# Side-chain changes in a minibinder against bacterial adenylate kinase

A loop arginine stood out in the binding site on bacterial adenylate kinase, surrounded by acidic side chains from a 69-residue, three-helix minibinder. All structures and binding effects described here were computed, not measured in a laboratory.

Target sequence: MSQRLIIFLGPPGAGKGTQAERYTKYKLLAHISTGVMLRNHVENKTQLGVIAKEILDRGDLVPDNLVISMLQERLNEEDASNGAILDGFPRTIPQAQSLDGLGGKFEIVAVVVFEVDQEVLIQRMIDRGRSDDNENTIEQRFEVYKKETDPLINLYKDKNLIYLNGDGEEEEIFNELRKKLDPFTE

Starting binder: DPIKDLIEKQEELIADPSKENLKKFEDALHAFEMDVIAEKEKGSPLARAMWQNFFIFEEILDQKEARLQ

Backbone model:
């Protein structure tokens, strides 16, 4: 039995996490976020969490292979048996290749691409009110997204690409998401 | 060291989820982002991994902000 995976792609601030959380609750799928996995492993002092903590305590970076290990464990949990939305991973071609290395147990059935105008994105992130956010840092994050993540769109061209207009209100975006993604989750 | 400070502040926020500790975590993340931008500007081969780690912790911050709203 092949586990169904859905990949959400989008720049920071696009509303990707909010939509993933709503949709997974609606369809009883797992919402798998890289940040949440790391936090939970560290907080709960799991074997992978202890390893991650030791790496970070040395001032080193969490490597992709540790993230992949956390993802493998997460996908084996009972709530992921109906399928999962991957939110925040992959973000780069090497990460996508590492995901393919998990083998044929998993099938990517759709890739949702959040499209947000850069000016709308900047305004949303400034309005969010983090005191240290400014237009330059937000532009740097968007530039990295375009450089590292946009190439994944071509990589996944055969995986039922779904383009989602992320400019609107949360409810409007969710209604469009349901309309476009529901055919692949039933 | 911004990465060490970041994980320390994240653990403090786990132990005591307050606006004060959220701000400390946010400040640590900003300091790390400045290092990431500086390494990118130098052409460092580490910049890609640093950006990916920034996004991991940014997702954590984003989740915690929502919970304290």
């Amino acid at each position: 039995m092949s586990q169904r995976l859905i990949i959400f792609l989008g720049p920071p601030g696009a509303g990707k996490g909010t939509q993933a959380e709503r949709y997974t609750k609606y369809k009883l799928l797992a919402h798998i976020s890289t940040g949440v996995m790391l936090r939970n492993h560290v907080e709960n002092k799991t074997q992978l969490g202890v390893i991650a903590k030791e790496i970070l305590d040395r001032g080193d970076l969490v490597p992709d292979n540790l993230v992949i290990s956390m993802l493998q464990e997460r996908l084996n949990e009972e709530d992921a048996s109906n399928g999962a939305i991957l939110d925040g991973f992959p973000r780069t071609i090497p990460q996508a290749q590492s995901l393919d290395g998990l083998g044929g147990k998993f099938e990517i059935v759709a890739v949702v691409v959040f499209e947000v105008d850069q000016e709308v994105l900047i305004q949303r992130m400034i309005d969010r009110g983090r005191s240290d956010d400014n237009e330059n840092t937000i532009e740097q994050r968007f530039e990295v997204y375009k450089k590292e993540t946009d190439p994944l769109i071509n990589l996944y061209k055969d995986k039922n690409l779904i383009y989602l207009n992320g400019d609107g209100e949360e409810e409007e975006i969710f209604n469009e998401l349901r309309k476009k993604l529901d055919p692949f989750t039933e | 060291d911004p990465i060490k400070d970041l994980i320390e502040k994240q653990e403090e926020l786990i132990a005591d989820p307050s606006k004060e500790n959220l701000k400390k975590f946010e400040d640590a993340l900003h300091a790390f982002e400045m290092d990431v931008i500086a390494e990118k500007e130098k052409g460092s081969p580490l910049a890609r991994a640093m950006w990916q780690n920034f996004f991991i912790f940014e997702e954590i911050l984003d989740q915690k902000e929502a919970r304290l709203q």

That arginine, target R130, lay against binder helices 2 and 3, while helix 1 ran past target K53 to L61. Each variant was compared with its parent, the best design up to that point.

## 1. I3L and M50Q

In this variant, the binder's predicted hold on the target was far weaker. Binder I3 had rested against target L56, G59 and L61, whereas leucine reached only G59. In helix 3, Q50 traded methionine's contact with target L61 for a hydrogen bond to the G59 backbone. Either change may have weakened the nonpolar packing there.

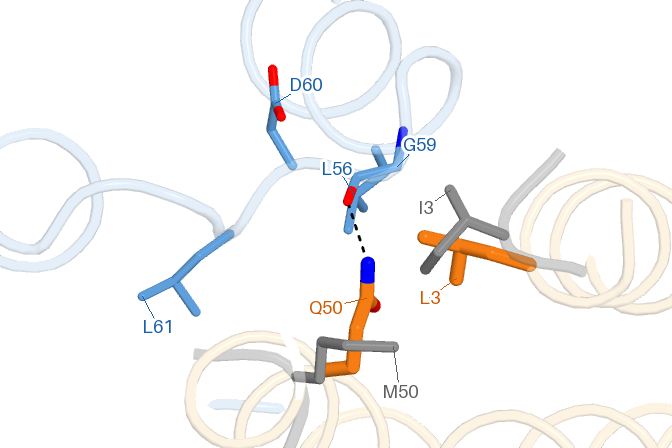
I3L and M50Q near target L56, G59, D60 and L61, with old side chains gray, new ones orange and target residues blue. Each close-up shows one of several predicted models, with close polar atoms joined by dashes; the text goes by what most predictions agree on, which may be fewer bonds.

## 2. E26Q

E26Q sharply reduced predicted binding. This helix 2 position stayed against target R130 and shed a like-charge pairing with D132, but lost its hydrogen bond to the S131 backbone. That bond, or the negative charge near R130, probably outweighed the repulsion.

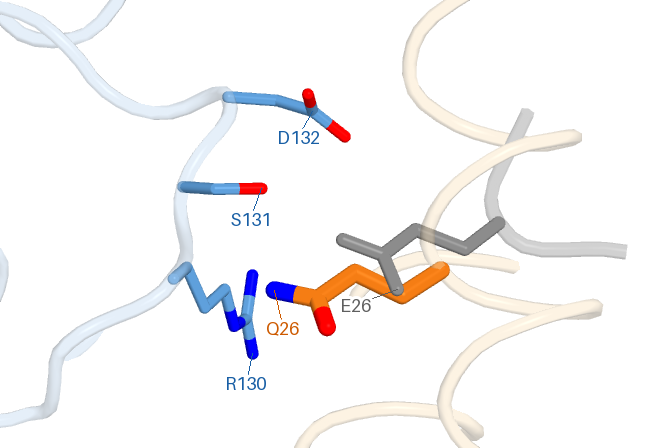
E26Q beside target R130, S131 and D132.

## 3. E26D and F57L

With E26D and F57L, the modelled complex seemed much more loosely bound. The binder could not be placed reliably, leaving its new contacts unknown. Aspartate may have been too short to reach target S131, or leucine too small to replace the helix 3 ring against target L38 and L56.

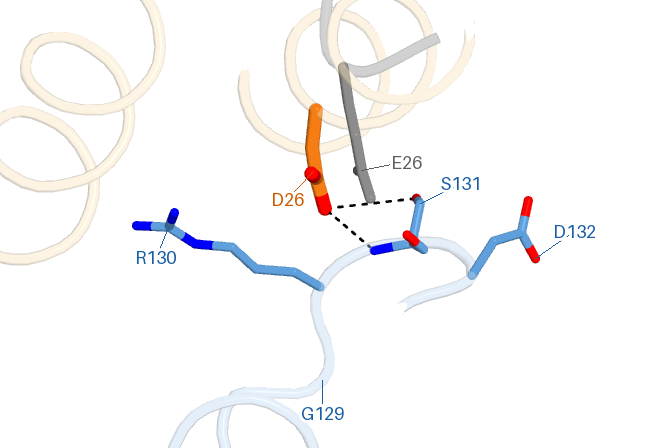
E26D beside target G129, R130, S131 and D132.

## 4. R48Y and N53Y

Predicted target engagement fell greatly with these helix 3 changes. In the parent, R48 formed a salt bridge with target E148, and N53 lay against target L61 and V62, hydrogen bonding to the V62 backbone. No dependable arrangement emerged for the variant, and the pair alone could not show which change mattered.

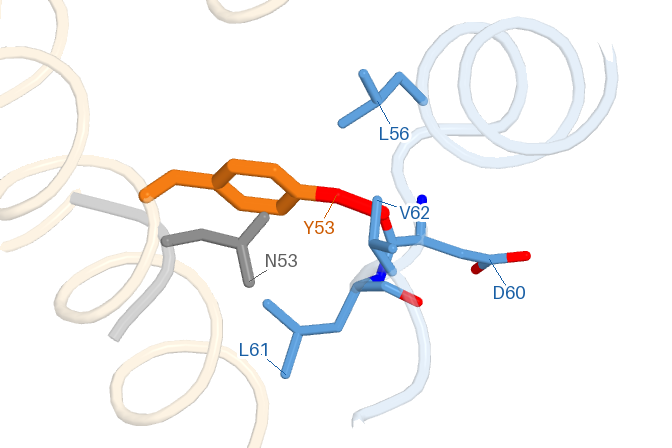
N53Y among target L56, D60, L61 and V62.

## 5. E11W and A49M

The binder's computed hold was essentially unchanged by E11W and A49M. In helix 1, W11 gave up a salt bridge to target K53 but still touched it, reached V42 and hydrogen bonded to D57. In helix 3, M49 settled against target L61, while binder I3 lost L56 and L61. Gains and losses may have cancelled, and the parent was retained.

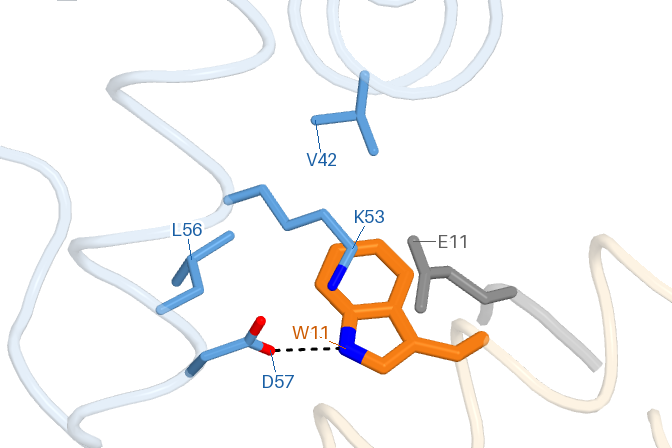
E11W near target V42, K53, L56 and D57.

## 6. Q10W and N53I

Together, these changes greatly reduced predicted binding. Binder Q10, in helix 1, had only grazed target R39 and V42. Isoleucine at 53 could not supply asparagine's side-chain hydrogen bond, a plausible cost, though the binder's placement was uncertain and tryptophan may have contributed.

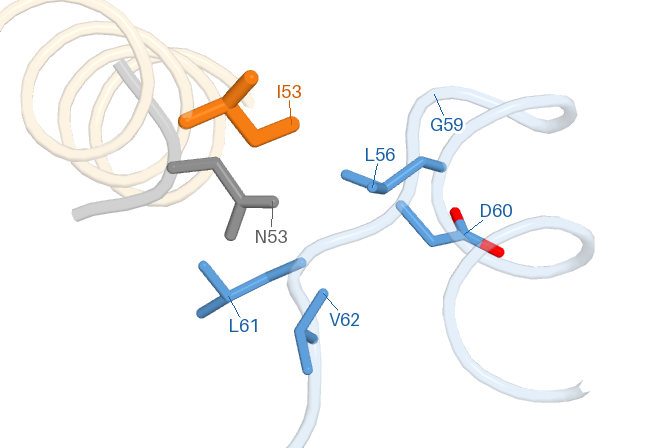
N53I among target L56, G59, D60, L61 and V62.

## 7. L46I and E58N

With L46I and E58N, the modelled complex seemed far looser. In helix 3, position 46 lost a marginal contact with target L61. Binder E58 had formed salt bridges with target R128 and R130, while asparagine offered only a hydrogen bond to R130. Losing the charge between these arginines was the likelier cause.

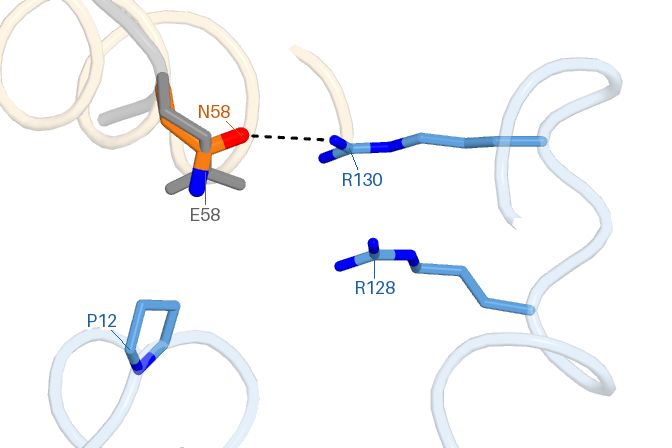
E58N near target P12, R128 and R130.

## 8. N53Y

Predicted engagement was far below the parent's with N53Y alone, so this change could have sufficed for the loss in variant 4. No reliable placement was found. The bulky ring probably could not fit where asparagine had bonded to the target V62 backbone.

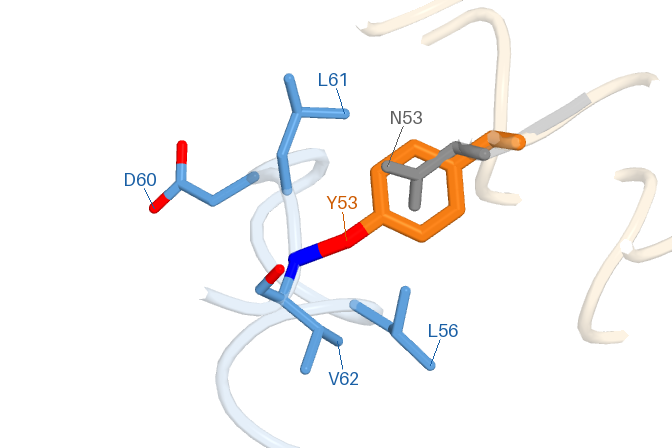
N53Y beside target L56, D60, L61 and V62.

## 9. K64F

In the K64F variant, the binder's predicted hold was stronger. Lysine, late in helix 3, had placed a positive charge against target R39. Phenylalanine kept the contact without the repulsion, and aromatic rings generally pair well with arginine, which may explain the gain. Binder Q63 also reached target V36. This variant became the parent.

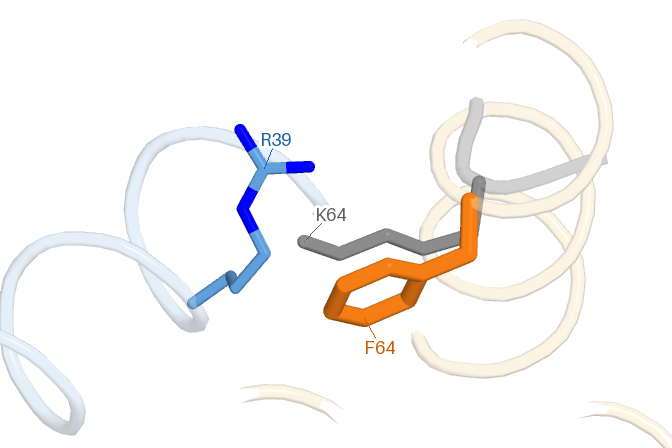
K64F beside target R39.

## 10. I3Y and N53L

These changes cut predicted binding sharply relative to the new parent. Binder Y3 hydrogen bonded to the target L56 backbone but left L61. Binder L53 touched target G59 instead of L61 and V62, losing the backbone bond. Leucine is close to asparagine in size, suggesting that polarity mattered here, although its effect was not isolated.

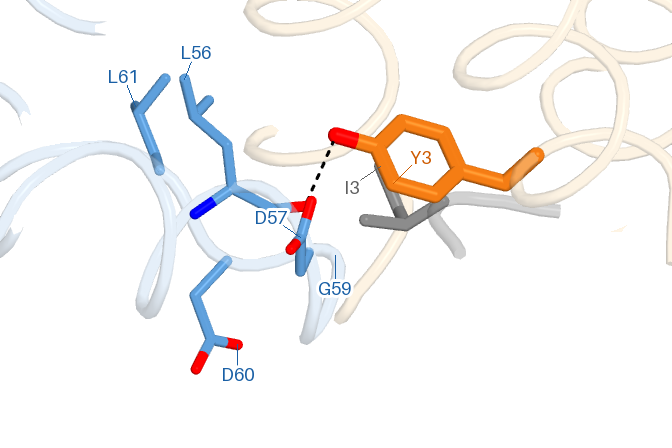
I3Y near target L56, D57, G59, D60 and L61.

## 11. Q10N and R48P

With Q10N and R48P, the modelled complex seemed more loosely bound. Binder N10 made no steady contact, and P48 lost the salt bridge to target E148. Proline may also have disturbed helix 3. A new hydrogen bond from binder Q52 to E148 evidently did not compensate.

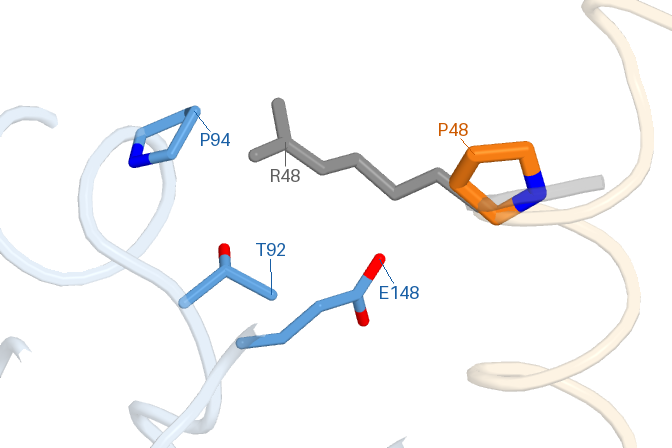
R48P near target T92, P94 and E148.

## 12. F57Y

Computed engagement was reduced by F57Y. Phenylalanine had nestled against target L38 and L56, whereas tyrosine merely brushed L56, and binder I3 also lost target L56 and L61. The added hydroxyl probably suited this nonpolar patch poorly.

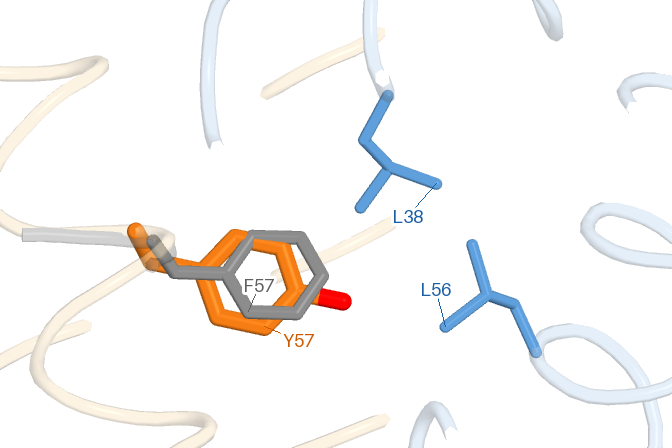
F57Y beside target L38 and L56.

## 13. F57I and E59N

The binder's predicted hold was much weaker with F57I and E59N. In helix 3, E59 had hydrogen bonded to target S33 and the G35 backbone and formed a salt bridge with R91, despite nearby D87. Losing that charge or the ring at 57 could have been responsible, but the structure was too uncertain to tell.

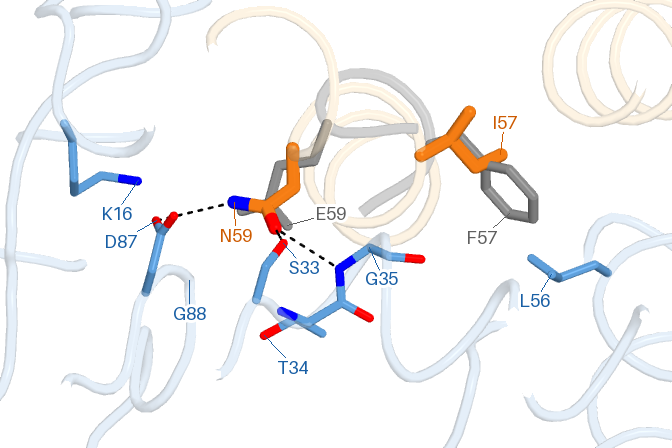
E59N and F57I among target K16, S33, T34, G35, L56, D87 and G88.

## 14. D1N

D1N did essentially nothing to predicted binding. The binder's first residue went from skimming target R58 and G59 to resting against G59, probably too peripheral a contact to matter. The change was not kept.

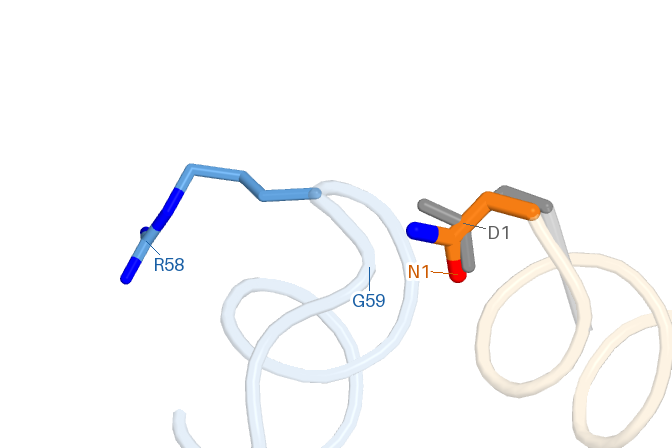
D1N near target R58 and G59.

## 15. I7F and E11Q

With I7F and E11Q, the modelled complex seemed more tightly bound. In helix 1, F7 retained isoleucine's contacts with target K53 and L56 and extended to V42, while Q11 no longer touched K53. Broader nonpolar coverage by the ring was a plausible reason, although neither change was tested alone. Both were carried forward.

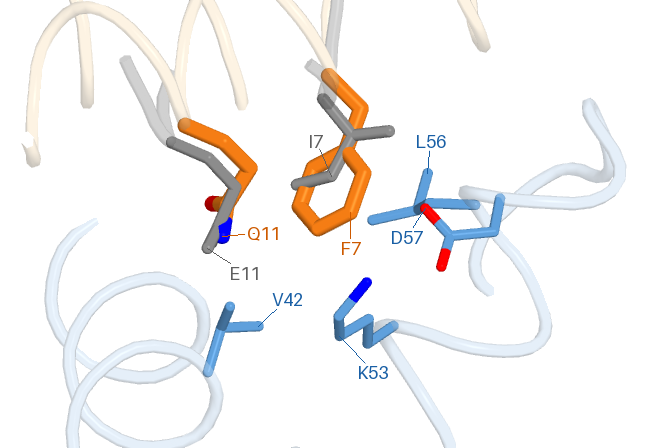
I7F and E11Q near target V42, K53, L56 and D57.

## 16. D1N

Predicted engagement with D1N was comparable to that of the updated parent. Asparagine now both touched target G59 and hydrogen bonded to its backbone, but a bond from a presumably mobile chain end seemed to add little. The parent was retained.

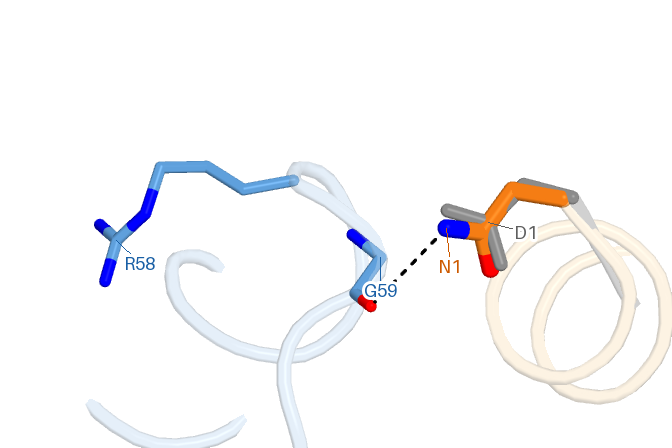
D1N beside target R58 and G59.

## The final design and the target's preferences

The best design carried I7F, E11Q and K64F. It was predicted to bind far better than the start, with a confidently modelled interface.

Final binder: DPIKDLFEKQQELIADPSKENLKKFEDALHAFEMDVIAEKEKGSPLARAMWQNFFIFEEILDQFEARLQ

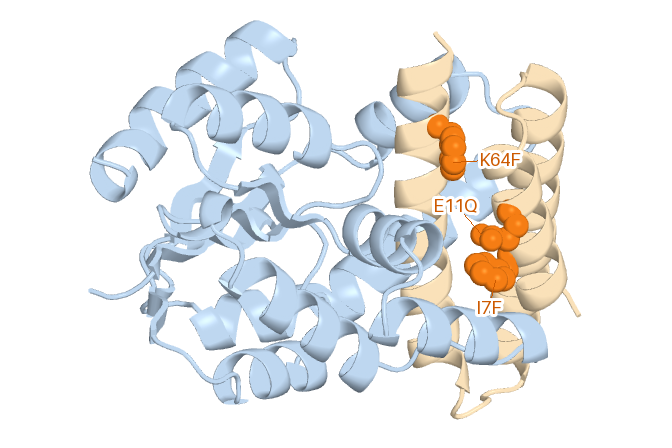
The final complex, with the target pale blue, the binder pale orange and side chains that differ from the start as orange spheres.

The predictions favored an interface centered on binder helix 3, with acids facing the target's arginines: E58 and D62 at R128 and R130, E59 at R91 and, from helix 2, E26 beside R130 and S131. They also favored a small polar N53 bonded to the target V62 backbone and, less certainly, R48 opposite target E148. Phenylalanine suited binder position 57 against target L56, position 64 against R39 and, alongside Q11, position 7 across V42, K53 and L56. Binder I3 covered target L56 and L61, while W51 and F55 met target V144 but were never varied.

The clearest things to avoid, judging from single changes, were neutralizing E26, placing a ring at 53, adding a hydroxyl at 57 and leaving a lysine against target R39. Paired changes also argued against nonpolar residues at 53, asparagine at 58 or 59, and proline at 48. An extra hydrogen bond at the binder's first residue brought no predicted benefit.